Nanobody mutations against a PilZ domain-containing protein from Pseudidiomarina

Target sequence: MATKRLNIDTEEQLRRAYMPFIKQGALFVATDDPYKLGDELTLVVRLPEDTEDTLVKGTVVWLSPATASTSDLRGIGVQFRDDKSHLRNRIETKLGNFGESASPTATM

Starting nanobody, numbered sequentially along the chain: QVQLQESGGGSVQAGGSLRLSCVASGSIFIINLMDWYRQAPGKQRELVAGIDSVGRTVYGDFVKGRFTISRDNAKNTVYLQMDSLKPEDTAVYYCAALILLPSNTLQEYWGHGTQVTVSS

Predicted structure:
């Protein structure tokens, strides 16, 4: 099973990579490496401001070829399959916090 | 094939309101993100507001509270309600979308922009 590292440096990058409409969650992974639909891999993900990696098993559910103007959109969509590290929940939390105003009335 | 069309721009006095609309047309499977950006002359393009496929919103720090983004999935349309407008909001406003096509291809699209001018 192949392993792919994905370092996501900012919450805006995370928002663009995360696909909440896919059951169980999914991440877009920019890559020139050849993949096929149904390929299985392990993602090693570093989320913004995290000091530790998170592992999730996933399945390639779509392929995005590069266009002439958007080579950074060449890659794969990886649906989470066995998310024992709760990566989906951690992503949802970071994206919820990213969208909120910094307010004294916001409570934890 | 896929096109984004902005509307609702124009001139308004400070303190006024405008509502921008952006319609996505063409062959679309799902729209992952629909966002508004703006660019004033001599400045970098900056995110104003964004909304994802499940309704989660983000706002730029400088516009949060005055602007509200919303989305009508049945019409593939995003709206930006802009209230309490200030002269510094004068810019070209662009709609941008990250779209999954029926071919399972992920593509980024940009509209041509709509001018917003706020007079003091």

Every complex described here is a computed model, and every binding outcome is a prediction, not a measurement.

1. The first candidate combines I30L in CDR1 with T105S in CDR3. In the parent, which is the starting nanobody, I30 lies against target F21 and T105 against target P65. Predicted binding is reduced, and the parent stays. The model cannot place the candidate reliably, so there are no new contacts to read. Both mutations are conservative, but each removes a β-branch, and that shape may matter at one site or both.

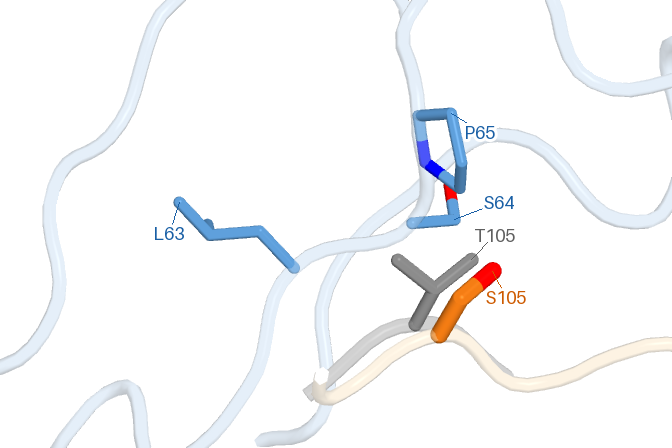
Binder T105S near target L63, S64 and P65, with the old side chain in gray, the new one in orange and target residues in blue. These views use one predicted model apiece and draw its polar contacts as dashes; the text counts only contacts that most of the models share.

2. Next come I30H and, in CDR2, V54M. Binder I30 and V54 rest on neighboring target residues, F21 and P20 respectively. The candidate underperforms badly in silico and is dropped. No dependable complex emerges. A polar histidine may be a poor partner for the F21 ring, or methionine may be too long for the space beside P20; the pair cannot tell us which.

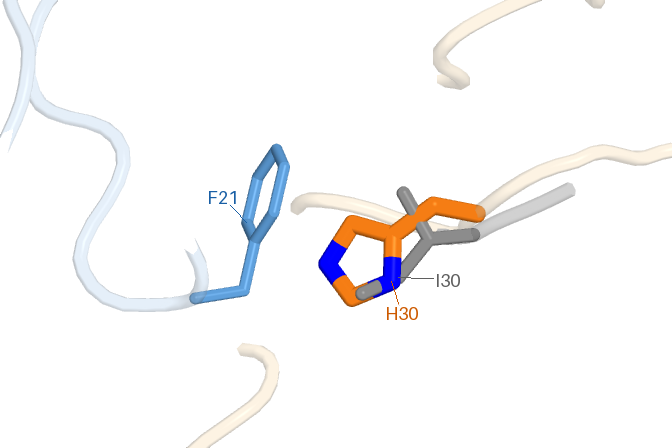
Binder I30H by target F21, with the candidate superimposed on the parent's pose.

3. V54F is paired with L106K. Binder V54 covers target P20, while L106, in CDR3, sits among target M19, F28 and W62 and hydrogen-bonds through its backbone to S64. Together the mutations are predicted to diminish binding sharply, so neither is kept. The docking is uncertain. Phenylalanine could crowd P20, and lysine may bring a charge to a hydrophobic patch without finding a partner for it.

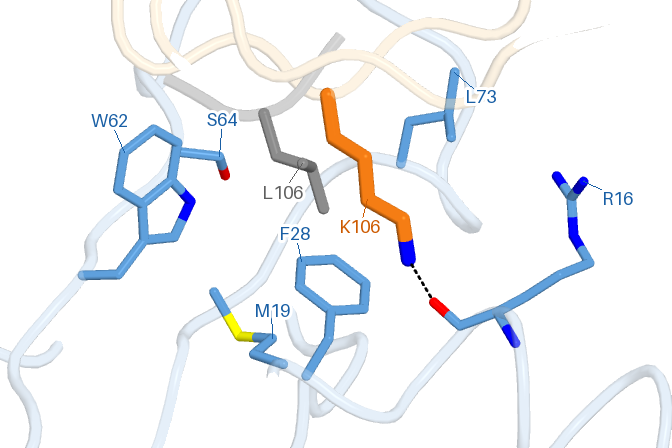
Binder L106K among target R16, M19, F28, W62, S64 and L73.

4. L100I and L106G both alter CDR3 leucines. Binder L100 touches target F21 and W62, and L106 touches M19, F28 and W62. This candidate is less likely to bind, by the model, and the parent stands. I100 keeps the same aromatic partners. G106 loses the side-chain packing and the bond to S64, while its backbone and that of binder N104 now hydrogen-bond to the backbone of target L63. The lost packing is the likelier cost, though the mutations are not separated.

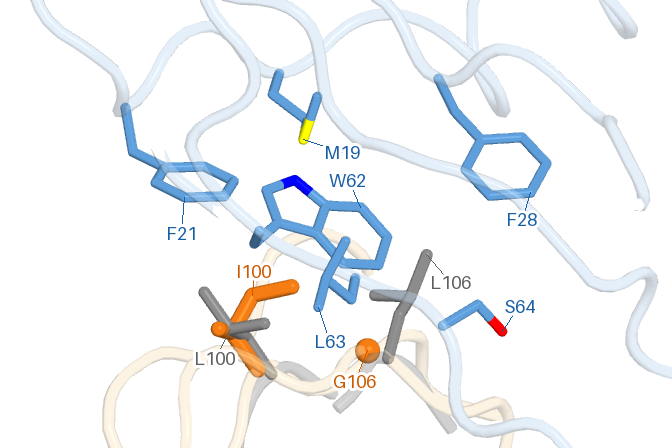
Binder L106G and L100I with target M19, F21, F28, W62, L63 and S64.

5. P102R and N104G fall in the middle of CDR3. Binder P102 has no persistent contact with the target, and N104 leans on target W62. The pair is expected to reduce affinity and is set aside. R102 finds no steady partner either, and G104 makes a backbone hydrogen bond to W62. Elsewhere, binder L100 leaves target F21 and L106 loses its bond to S64. Removing a proline and adding a glycine may loosen the loop enough to disturb these neighbors.

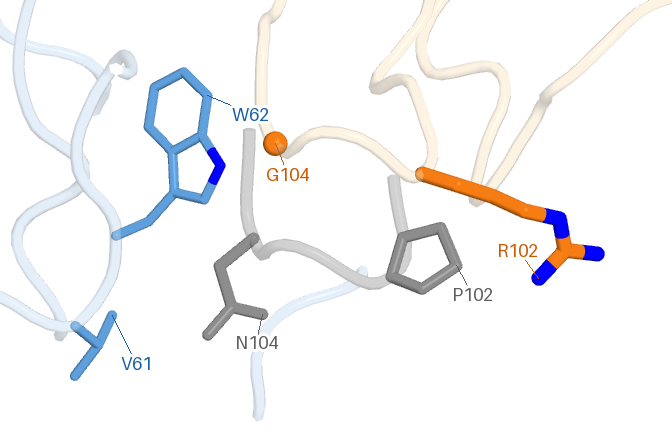
Binder N104G and P102R near target V61 and W62.

6. This candidate carries N32F in CDR1 and R56Q in CDR2. Binder N32 nestles against target M19 and F21; R56 forms a salt bridge with target E92 and lies along L95. Predicted binding falls steeply, and the parent is retained. The model gives no trustworthy arrangement. Glutamine cannot replace the charge of the salt bridge, and phenylalanine may not fit where asparagine did, so either could be responsible.

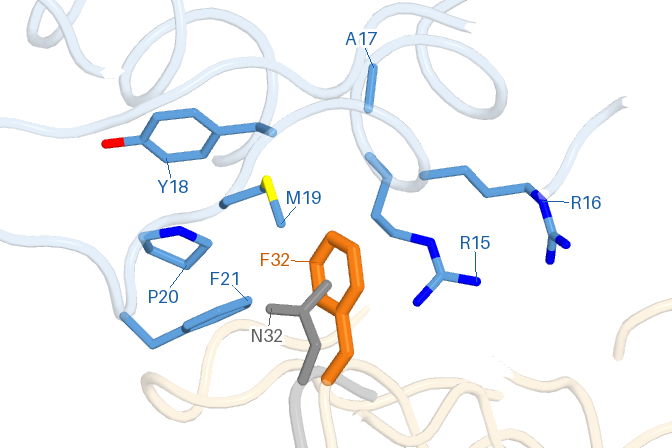
Binder N32F beside the target stretch from R15 to F21.

7. D52V in CDR2 is combined with L100E. Binder D52 only grazes target P20, whereas L100 is seated on target F21 and W62. In silico, the candidate does far worse than the parent and goes no further. Its position on the target is unresolved. I suspect the cost of putting a carboxylate against aromatic rings, but the valine may contribute too.

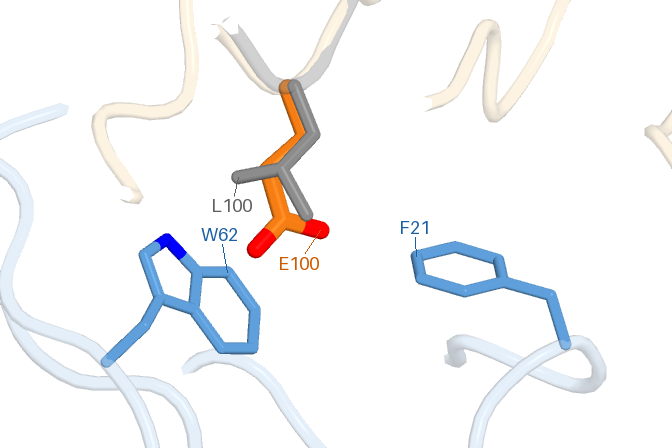
Binder L100E by target F21 and W62, with the candidate overlaid on the parent's pose.

8. N32P is made alone, at the CDR1 residue that meets target M19 and F21. It is predicted to diminish binding greatly and is discarded. No convincing complex is found, but here the loss belongs to a single mutation. Proline removes both the side-chain amide and the backbone NH and restricts the main chain, so it plausibly distorts the loop where it approaches the target.

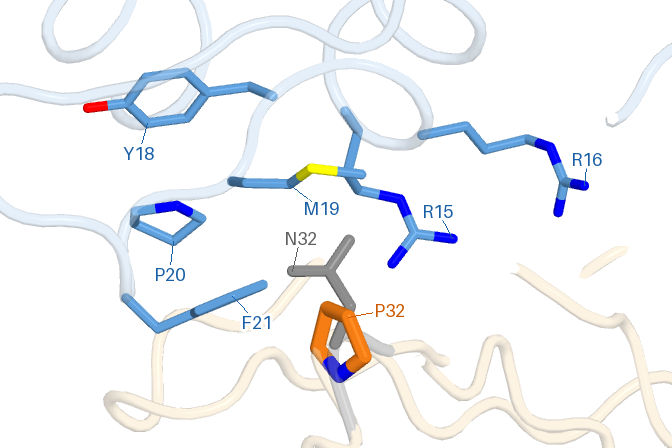
Binder N32P with target R15, R16 and Y18 through F21, the candidate placed on the parent's pose.

9. L106R replaces the binder leucine that contacts target M19, F28 and W62 and bonds through its backbone to S64. The mutation is predicted to boost binding, and this candidate becomes the parent. R106 still touches F28, picks up target L73, and hydrogen-bonds to the backbones of target R16 and D72. Its aliphatic stem apparently preserves some of the packing while the guanidinium reaches backbone carbonyls. Lysine lacks that broad, flat set of donors, although its earlier result is confounded by V54F.

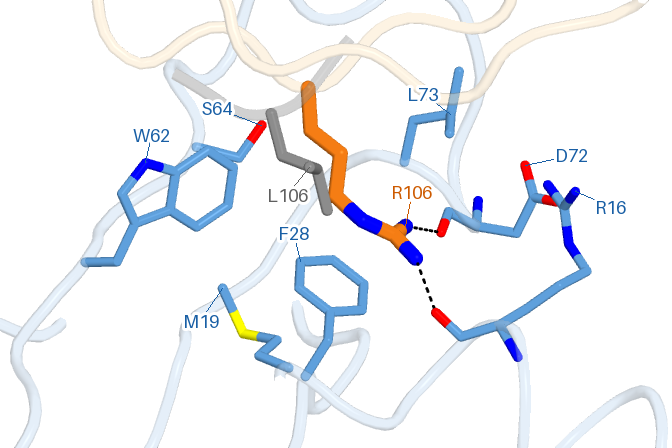
Binder L106R among target R16, M19, F28, W62, S64, D72 and L73.

10. Q107S shortens the next CDR3 residue, which in the parent hydrogen-bonds to target S69. Predicted binding is essentially unchanged, and the parent keeps its glutamine. S107 gives up the bond and only brushes target L73. That bond probably contributes little, as is common when water can satisfy the same polar groups.

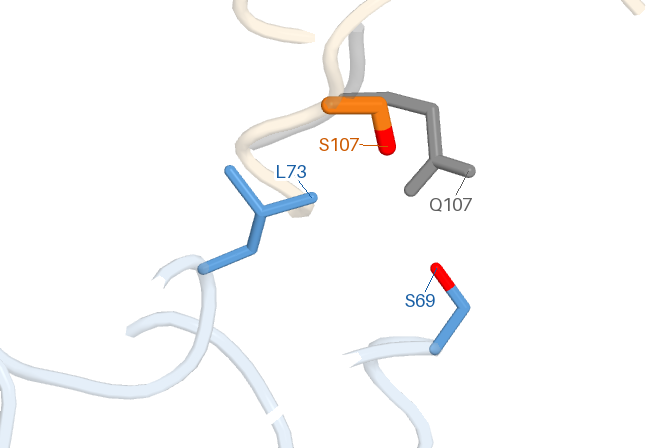
Binder Q107S near target S69 and L73.

11. Y59H in CDR2 accompanies R106Y. Binder Y59 rests on target A102, and R106 touches target F28 and L73 while bonding to the backbones of R16 and D72. The candidate is much less likely to bind, by the model, and both mutations are left behind. It has no well-defined binding mode. A rigid tyrosine is unlikely to reproduce arginine's reach and hydrogen bonding, but Y59H may share the blame.

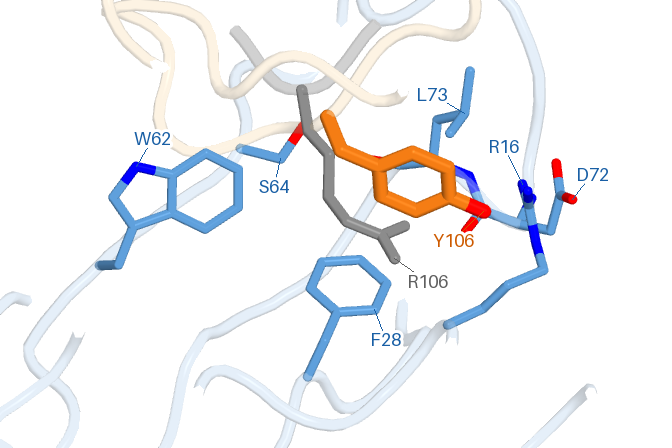
Binder R106Y with target R16, F28, W62, S64, D72 and L73, the candidate superimposed on the parent's pose.

12. L33E changes the CDR1 leucine that lies against target R15 and R16. A large drop in affinity is expected, so the leucine stays. The model cannot dock this candidate with any certainty. Glutamate might look like a natural partner for arginines, but their side chains have long nonpolar stems. Leucine probably packs on those, where a carboxylate would shed water without necessarily reaching the charged tips.

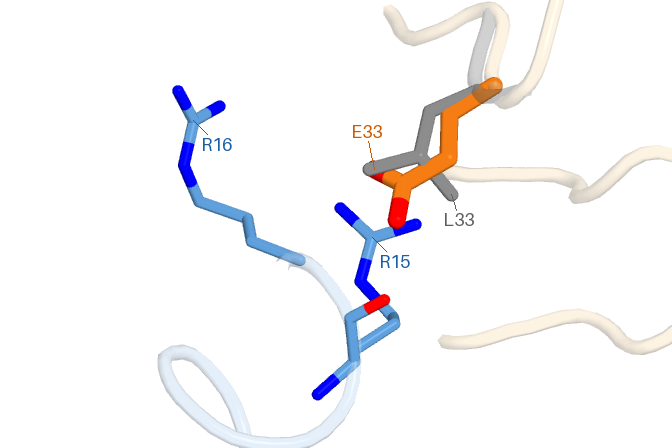
Binder L33E by target R15 and R16, with the candidate overlaid on the parent's pose.

13. E108D trims a methylene from the CDR3 residue that forms a salt bridge with target R16. It outperforms the parent in silico and is carried forward alongside L106R. D108 makes the same salt bridge, so the contacts do not explain the gain. The shorter side chain may simply hold the charge in place with less freedom to lose.

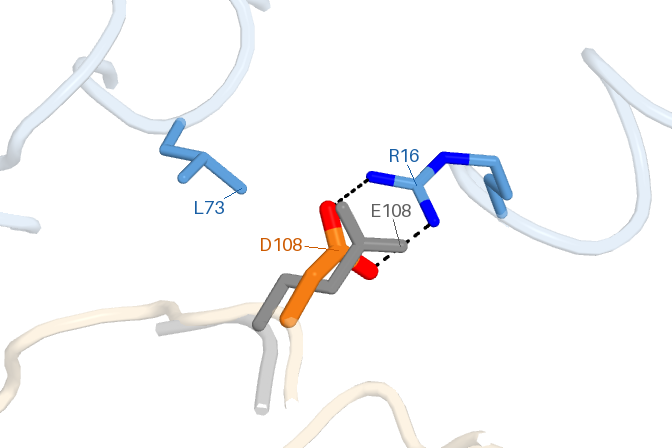
Binder E108D near target R16 and L73.

14. D52N and L100F are introduced together. Binder D52 is at the very edge of target P20, and L100 contacts target F21 and W62. Predicted binding is improved, and the new parent takes both mutations. N52 settles onto P20, and F100 adds M19 to the leucine's partners. Binder N32 and N104 gain hydrogen bonds to the backbones of target Y18 and L63 respectively, while binder R56 slips off L95. The larger ring may fill the hydrophobic patch better, and a neutral amide may sit more easily against proline; the credit cannot be divided.

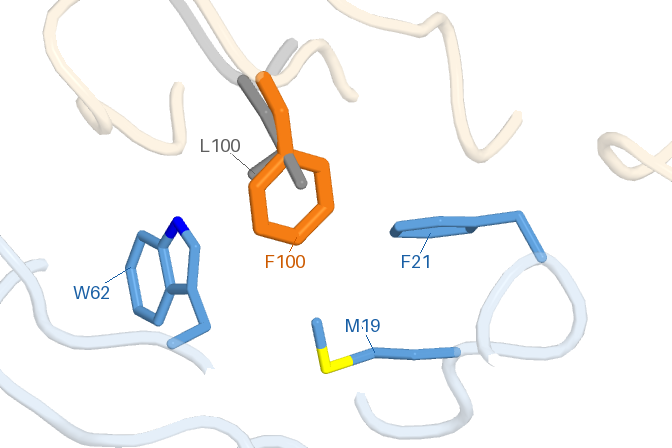
Binder L100F with target M19, F21 and W62.

15. N104G now appears on its own. In this parent, binder N104 touches target W62 and hydrogen-bonds to the backbone of L63. The model sees about the same binding, so the mutation is not adopted. G104 bonds to W62 through its backbone, and binder F29 gains contact with W62 as R106 loses it. These exchanges seem to balance. The result also casts suspicion on P102R in candidate 5, although the parent has changed since then.

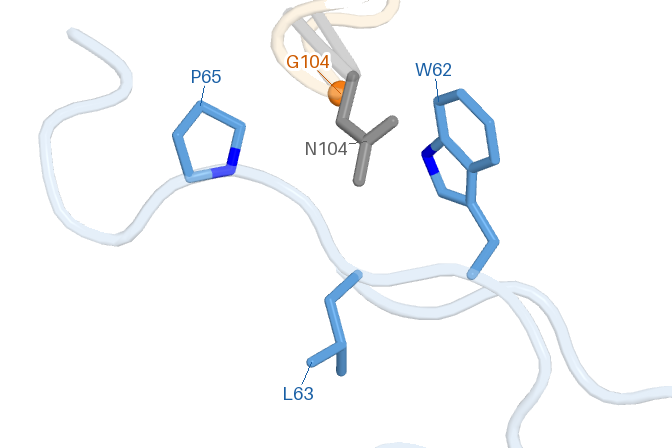
Binder N104G near target W62, L63 and P65.

16. L101G and T105G remove side chains from CDR3. Binder L101 has no lasting target contact, and T105 by now only skims target P65. The pair is expected to enhance affinity, and both are kept. G101 lightly touches P65, and G105 lightly touches W62, P65 and A68. Binder S103 gains a backbone hydrogen bond to target T67 and R56 meets target G96, while N104 loses its contacts with W62 and L63 and R106 leaves W62. The glycines probably let the loop settle differently, though neither is tested alone.

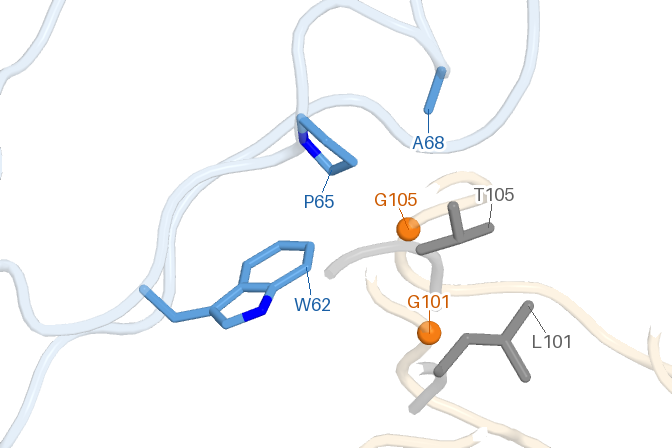
Binder T105G and L101G near target W62, P65 and A68.

Candidate 16 is the best design of the run, carrying D52N, L100F, L101G, T105G, L106R and E108D. It is predicted to bind far better than the starting nanobody, and its interface is modeled with confidence.

Final sequence: QVQLQESGGGSVQAGGSLRLSCVASGSIFIINLMDWYRQAPGKQRELVAGINSVGRTVYGDFVKGRFTISRDNAKNTVYLQMDSLKPEDTAVYYCAALIFGPSNGRQDYWGHGTQVTVSS

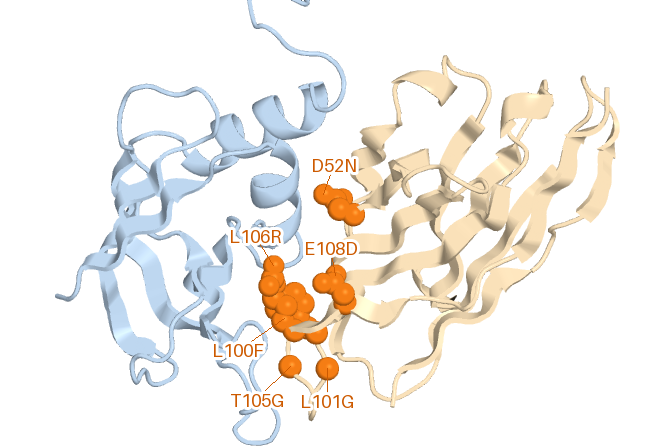
The final complex, with the target in pale blue, the binder in pale orange and side chains that differ from the start as orange spheres.

For this target, the predictions favor a binder that covers the hydrophobic surface around M19, P20, F21 and W62. On the binder, that means a large nonpolar side chain at 100, with phenylalanine in the best design, and compact residues at I30, S53 and V54. N32 rests on target F21 and bonds to the Y18 backbone, and a neutral asparagine suits position 52.

The target's R15 and R16 call for both packing and charge: binder L33, V58 and L98 lie against them, while D35 pairs with R15 and D108 with R16. Arginine is favored at binder 106, where it covers target F28 and bonds to the R16 backbone despite the nearby like charge. Binder R56 supplies the salt bridge to target E92. The side chains at binder 104 and 107 appear dispensable, and glycines at 101 and 105 are favored as a pair.

The clearest things to avoid in the binder are proline at 32 and glutamate at 33. With less certainty, because they come only in pairs, the predictions also discourage replacing I30 or R56, added bulk at 32 or 54, an acid at 100, arginine in place of P102, and glycine, lysine or tyrosine at 106.